# A helical minibinder against a helix-turn-helix regulator

The starting design is a 76-residue minibinder that lays two helices against a helix-turn-helix transcriptional regulator from a Deltaproteobacteria bacterium.

Target: MTAFEGVPPIHRLFGIRLIGLRHAAGLTQAALAAKAGLDPDDLARLEAGVGEPTIETVAVLAEALNVRPVELVRDDEDPAKILGDLLKRVSPEQRKEMIAAIEATLGARGKGKN

Starting design: SEEFKKEVEETVEMYGKAIEFAINARKEAKEEIKNAESEEEREEAERAYLIAGSLLPDLENAIRIYLEAAREAENQ

Backbone model:
Amino acid sequence: MTAFEGVPPIHRLFGIRLIGLRHAAGLTQAALAAKAGLDPDDLARLEAGVGEPTIETVAVLAEALNVRPVELVRDDEDPAKILGDLLKRVSPEQRKEMIAAIEATLGARGKGKN
Amino acid sequence: SEEFKKEVEETVEMYGKAIEFAINARKEAKEEIKNAESEEEREEAERAYLIAGSLLPDLENAIRIYLEAAREAENQ
């Protein structure tokens, strides 16, 4: 039952898809974990491709990200294509929220209030 | 084992490709900001720049977490 016993390619792509969809939703790891009711450390491991998500975990993540579960578990061929496609799908409203969240993260490494 | 080492190599390769994409996307977006001919083009390029830049820390952290877990599994 170790995280690396027979891990299929879906698990590696799941982590990359999860990272991409989370950024498209404008969420930090902590925010997504809270929204999905997950331990932040468990989310970080899932994004790293460590371990296999349960059906329930996929469902709560999909709901928190406002996507269908299939978007999290699809086995596409290329991680760059996955991230590229996700970056193009962000709605104008989600882009506005995402830009604000990203600017807070990138422009202020712990610096005061906005 | 050979299967374990192959799986680790493939996983690192996949995350490496994602990192390479994010680096190139950020570089391309930066050029598009400089060359934008409309406000719409500039805003889209600025969003791409920020998003690509935000992906890199998480992808690097994911590789670090994965490799740490892989080393723990190998020592067992």

On binder helix 1, Glu7 and Glu10 form salt bridges with target Arg12. Binder Tyr15 rests against target Ile16 and Ala48 and hydrogen-bonds to the backbone of target Glu47 and Gly49, while binder Phe21 covers target Ala80, Leu83, Gly84 and Leu87. Helix 2 runs from target Arg95, Ile99 and Ile102, past Arg22 and His23, to Val50.

Every structure here, and every gain, loss or tie, is computed rather than measured. Each variant is compared with its parent, the best design up to that point.

## The flanks of the interface

What does p.Leu50Arg/p.Ala70Ile do to helix 2? The variant underperforms in silico and cannot be placed reliably on the target. Binder Leu50 lay against target Ile99 and Ile102, whereas binder Ala70 had no consistent partner. Arginine may suit that hydrophobic patch poorly, but either mutation could be responsible.

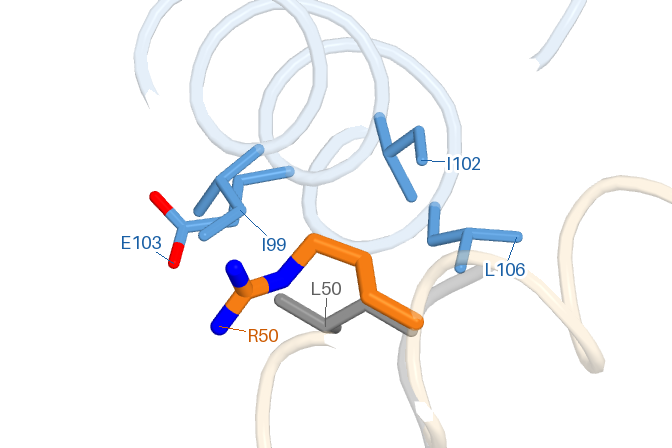
p.Leu50Arg overlaid on the parent's pose near target Ile99, Ile102 and Glu103, with the old side chain gray, the new one orange and target residues blue. Each close-up shows one of several predicted models, with close polar atoms joined by dashes; the discussion ignores those that don't recur across predictions.

How does p.Met14Ile/p.Ala69Ser compare? Computed binding is essentially unchanged. Binder Ile14 keeps methionine's contacts with target Arg12 and Pro79 and adds Ile16, and binder Ser69 still meets target Val50. The binder shifts, and its Ile65 leaves target Arg45, so gains and losses may cancel. The starting design remains the parent.

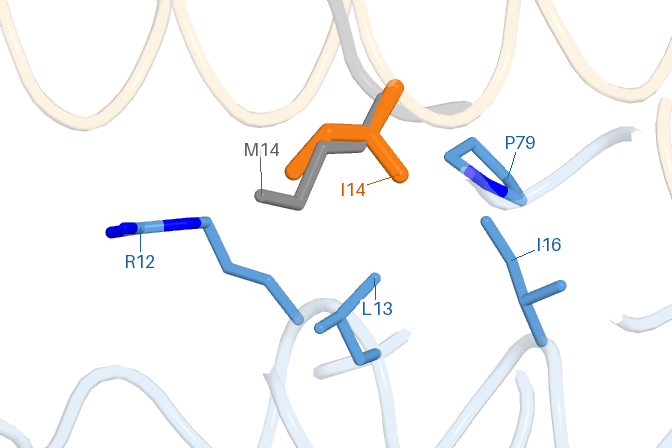
p.Met14Ile beside target Arg12, Leu13, Ile16 and Pro79.

## Binder Tyr15 and the middle of helix 2

What follows from p.Tyr15Met/p.Asp58Glu? Computed binding goes down sharply, and no dependable pose emerges. Methionine lacks the ring and hydroxyl of binder Tyr15. Glutamate keeps the charge of binder Asp58, but its extra length could upset the salt bridge to target Arg22 and the hydrogen bond to His23.

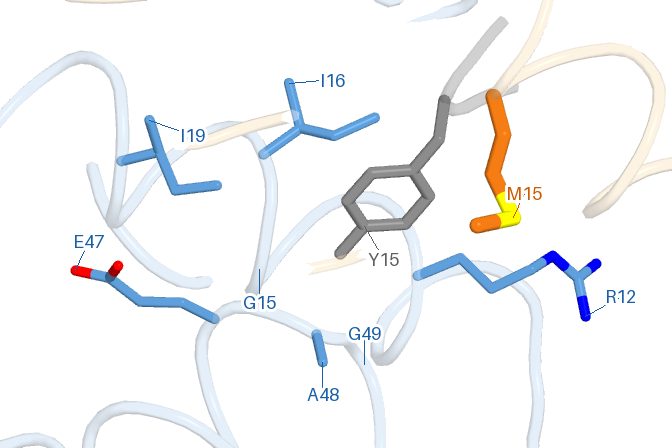
p.Tyr15Met overlaid on the parent's pose near target Ile16, Glu47, Ala48 and Gly49.

And the polar pair p.Thr11Ser/p.Tyr15Gln? It is predicted to impair binding severely, leaving the binder's placement uncertain. Binder Thr11 both touched and hydrogen-bonded to target Arg12, and serine keeps its hydroxyl but drops its methyl. Glutamine can form hydrogen bonds, yet probably cannot cover target Ile16 as a ring does.

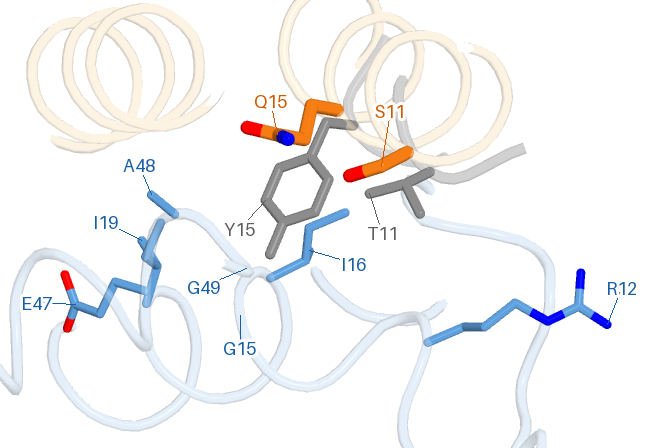
p.Thr11Ser/p.Tyr15Gln with target Arg12, Ile16, Glu47, Ala48 and Gly49.

What about p.Pro57Met, midway along helix 2? This variant outperforms the parent in silico and replaces it. Proline had no lasting target contact, while methionine reaches target Arg109. Binder Leu55 also gains target Leu83, though binder Ile65 loses target Ala44. Proline cannot donate a backbone hydrogen bond, so a more regular helix may matter as much as the new contact.

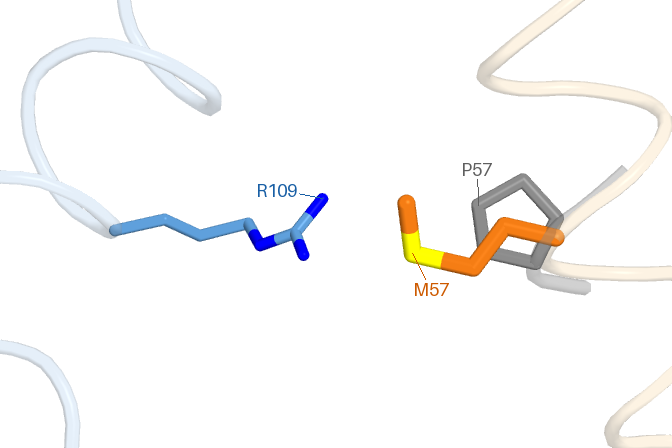
p.Pro57Met beside target Arg109.

How does the new parent respond to p.Tyr15Gly/p.Ser54Ala? Computed binding goes down steeply, with no trustworthy pose. Glycine removes the whole side chain that lay against target Ile16 and Ala48, and tends to loosen helices. Alanine also strips the hydroxyl from binder Ser54, which touched target Ile102.

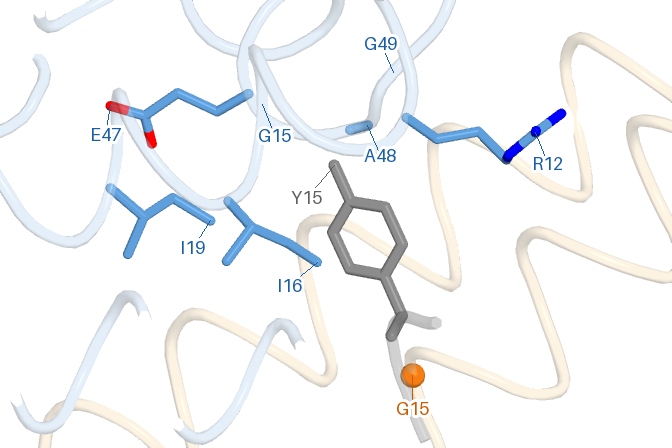
p.Tyr15Gly overlaid on the parent's pose near target Ile16, Glu47, Ala48 and Gly49.

What if both aromatics on helix 1 change, in p.Tyr15Asn/p.Phe21Ile? The variant underperforms badly in silico, and its position is unresolved. Asparagine is probably too short to span tyrosine's site. Isoleucine is hydrophobic, but may not match the flat ring that binder Phe21 laid over target Gly84 and its neighbours.

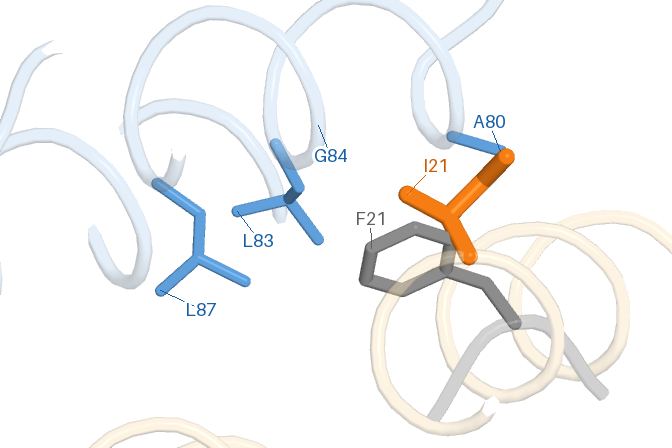
p.Phe21Ile with target Ala80, Leu83, Gly84 and Leu87.

## Binder Ala18 and the start of helix 2

Where does p.Tyr15Val/p.Ala18Lys lead? It is predicted to impair binding greatly and yields no reliable complex. Binder Ala18 sat against target Ile16, where a long, charged lysine may not fit. Valine offers neither tyrosine's reach nor its hydroxyl. These repeated losses suggest that Tyr15 is an anchor, although it is never changed alone.

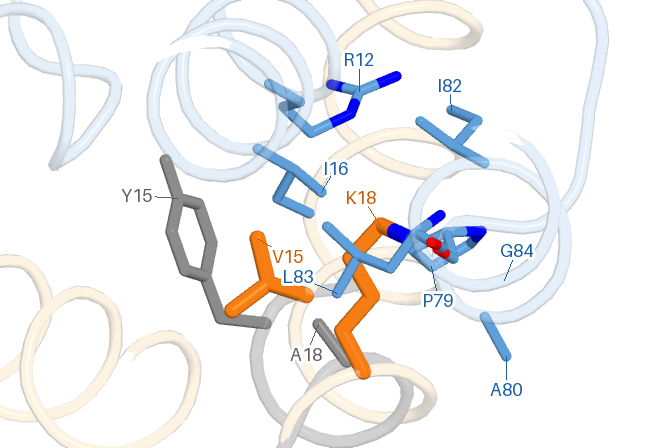
p.Tyr15Val/p.Ala18Lys overlaid on the parent's pose near target Arg12, Ile16, Pro79 and Leu83.

What happens with p.Ala18Leu/p.Leu50Arg? Computed binding goes down a long way. Binder Leu18 meets target Leu83 and Ile102 instead of Ile16, while binder Arg50 gives up target Ile102 and finds no stable partner. The binder moves: its Met14 and Lys17 leave target Pro79, and its Tyr15 trades the backbone of target Gly49 for that of Ala48. Binder Phe21 and Ile65 gain target Met98 and Ala44 respectively, but new contacts apparently do not repay the displacement.

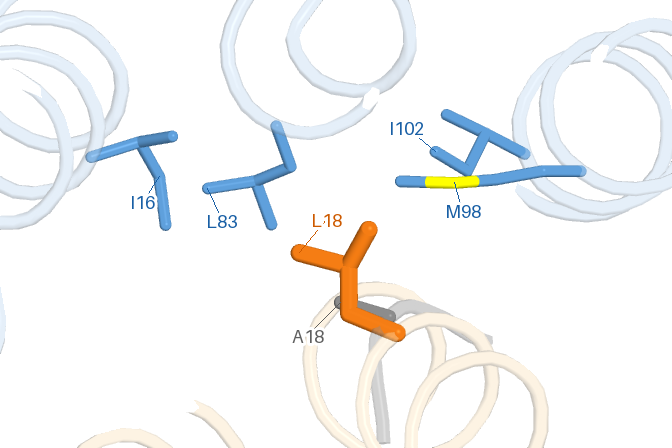
p.Ala18Leu with target Ile16, Leu83, Met98 and Ile102, the parent overlaid on the variant's pose.

How does p.Ala18Phe/p.Glu44Asn fare? It underperforms heavily in silico, without a credible pose. Neutral asparagine cannot keep the salt bridge from binder Glu44 to target Arg95, and phenylalanine puts a large ring where alanine met target Ile16. Crowding would fit all three replacements of binder Ala18, though each comes with another mutation.

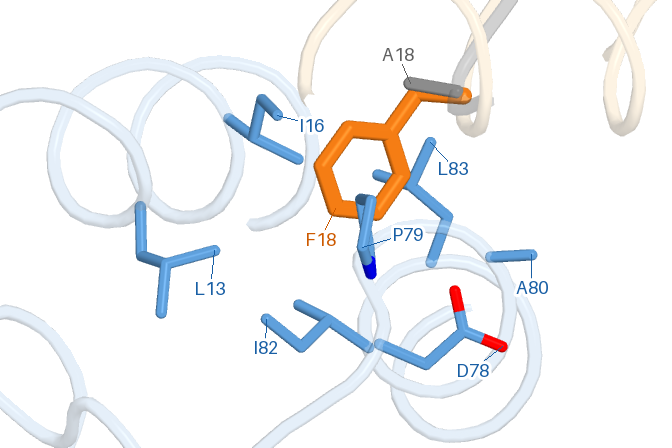
p.Ala18Phe overlaid on the parent's pose near target Leu13, Ile16, Pro79 and Leu83.

What does p.Glu44Asp do by itself? Computed binding holds about level, so the parent stays. The shorter acid still pairs with target Arg95, suggesting some freedom in length here. Binder Ile51 loses target Ile102 and binder Met57 loses target Arg109, at no evident cost.

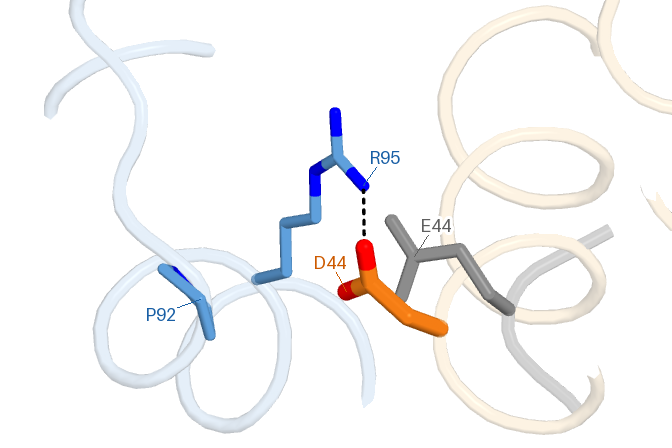
p.Glu44Asp beside target Pro92 and Arg95.

## Along both helices

What is the effect of p.Ile51Thr/p.Tyr66Gln? The pair is predicted to impair binding markedly, and the complex becomes uncertain. Binder Ile51 nestled among target Met98, Ile99 and Ile102, and binder Tyr66 covered target Val50. Both replacements are smaller and more polar, so lost hydrophobic burial at either site is a plausible cause.

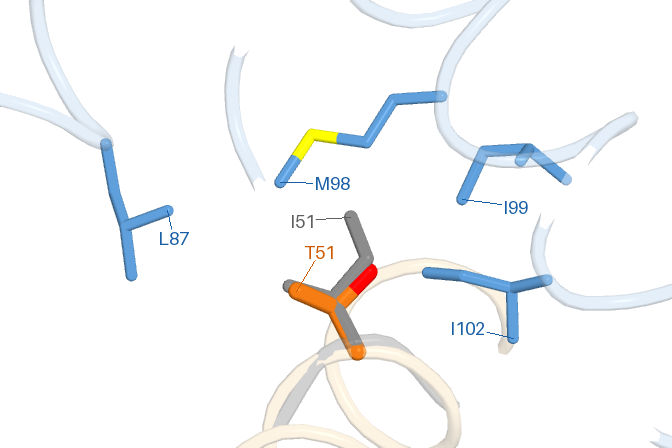
p.Ile51Thr overlaid on the parent's pose near target Leu87, Met98, Ile99 and Ile102.

What comes of p.Met14Ile/p.Arg47Gln? Computed binding goes up, and both mutations are carried forward. Binder Ile14 touches target Arg12 as well as Pro79, whereas the parent's methionine reached only Pro79. Binder Gln47 keeps arginine's contact with target Ile99 but removes a positive charge that lay near target Arg95 in the starting design. Less repulsion may help, but neither mutation is tested alone.

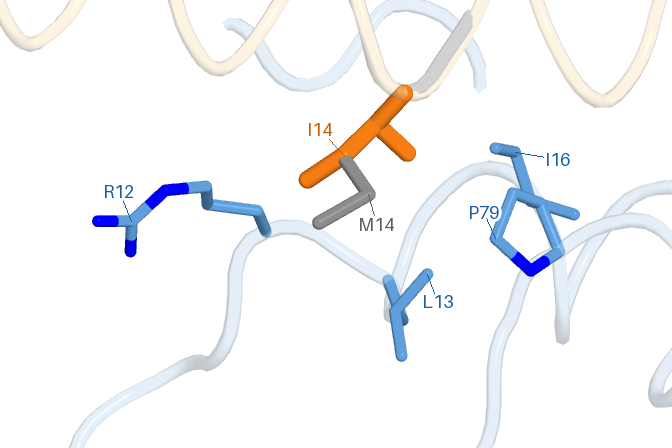
p.Met14Ile with target Arg12, Leu13, Ile16 and Pro79.

How much difference does p.Ala62Val make? The variant underperforms by a wide margin in silico and has no well-defined pose. Binder Ala62 sat directly against target Ala48. Since nothing else changes, the likely lesson is that this close approach has no room for two extra methyl groups.

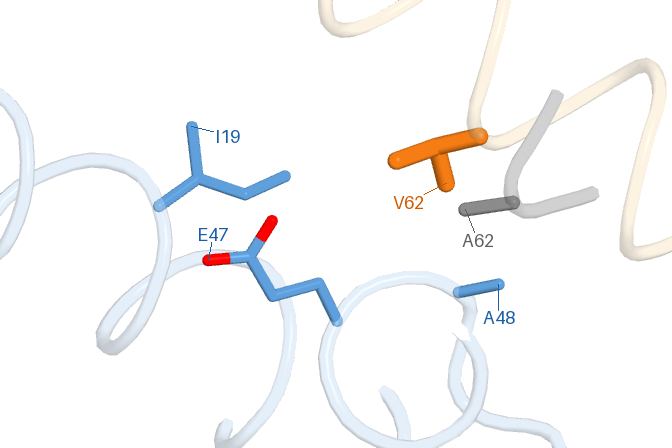
p.Ala62Val beside target Ile19, Glu47 and Ala48.

What about adding charges with p.Ala48Glu/p.Ile63Lys? This is predicted to improve binding, and the variant becomes the parent. Neither binder position touches the target consistently, before or after. Elsewhere, binder Glu44 now lies against target Arg95 and binder Leu59 reaches target Ile19, while binder Ala18 loses target Ile16. The effect seems indirect, and the contacts do not fully explain it.

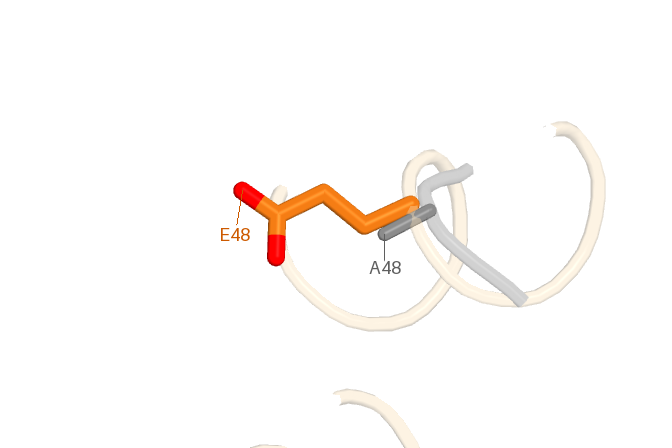
p.Ala48Glu, with no target residue close enough to be drawn.

How does p.Glu44Asp/p.Leu50Lys measure up? It performs much like the parent in silico and is not kept. Binder Lys50 retains the contact with target Ile99 and adds a salt bridge to target Glu103. Binder Asp44, however, only grazes target Arg95, so one ion pair may simply replace another.

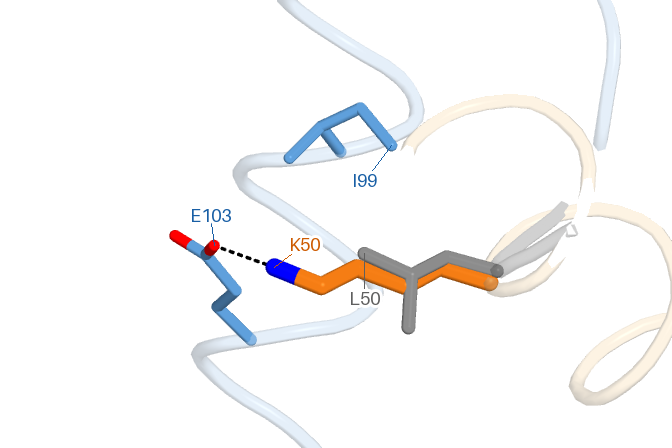
p.Leu50Lys beside target Ile99 and Glu103.

And what of p.Leu50Lys/p.Ala69Ser? Computed binding again hardly moves, and the parent stands. Binder Lys50 meets target Ile99 and Glu103 as before, and binder Ser69 keeps target Val50. An exposed salt bridge often gains little over contact with water. Lysine's tolerance also suggests that positive charge alone does not explain the Arg50 variants.

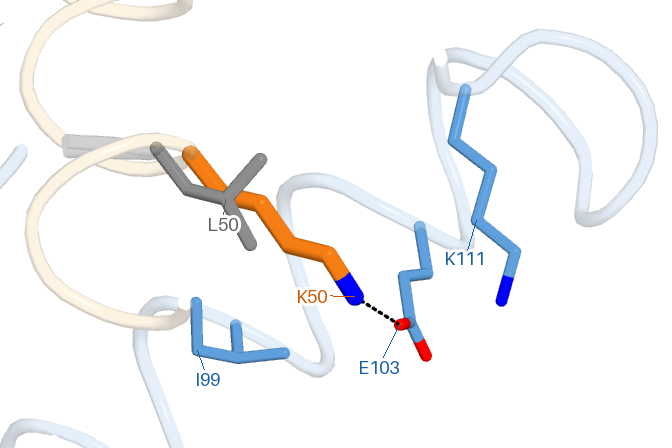
p.Leu50Lys with target Ile99, Glu103 and Lys111.

## The interface as a whole

The best design carries p.Met14Ile/p.Arg47Gln/p.Ala48Glu/p.Pro57Met/p.Ile63Lys. It far outperforms the starting design in silico, with a confidently predicted interface.

Final design: SEEFKKEVEETVEIYGKAIEFAINARKEAKEEIKNAESEEEREEAEQEYLIAGSLLMDLENAKRIYLEAAREAENQ

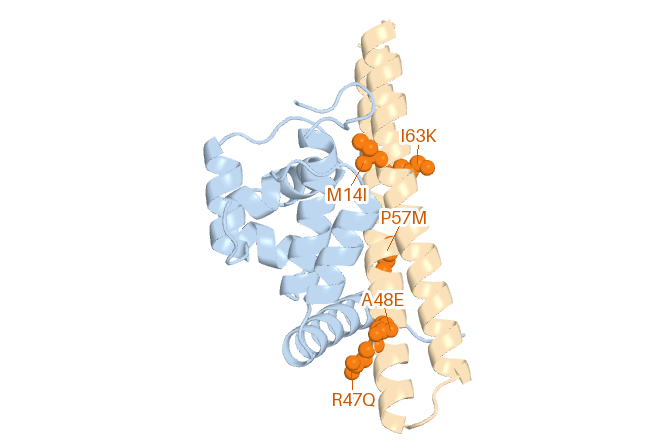
The final complex, with the target pale blue, the binder pale orange and side chains that differ from the start as orange spheres.

What does this target want? On binder helix 1, the predictions favor tyrosine at 15, combining a ring against target Ile16 with hydrogen bonds to the target backbone. They also favor keeping Phe21 over target Gly84, a small residue at 18 and a hydrophobic one at 14. Acids at 7 and 10 face target Arg12 throughout, though they are never varied.

On binder helix 2, they favor Ile51 among target Met98, Ile99 and Ile102, Ser54 and Asp58 at target His23, Tyr66 over target Val50, and an acid at 44 with neutral Gln47 near target Arg95. Position 50 accepts leucine or lysine, and 69 alanine or serine. Glu48 and Lys63 are favored together, away from direct contact.

The clearest evidence, from single mutations, argues against proline at 57 and against enlarging Ala62 to valine. Paired mutations, which leave the cause less certain, argue against replacing Tyr15, adding bulk at 18, placing arginine at 50, or making 51 and 66 smaller and more polar.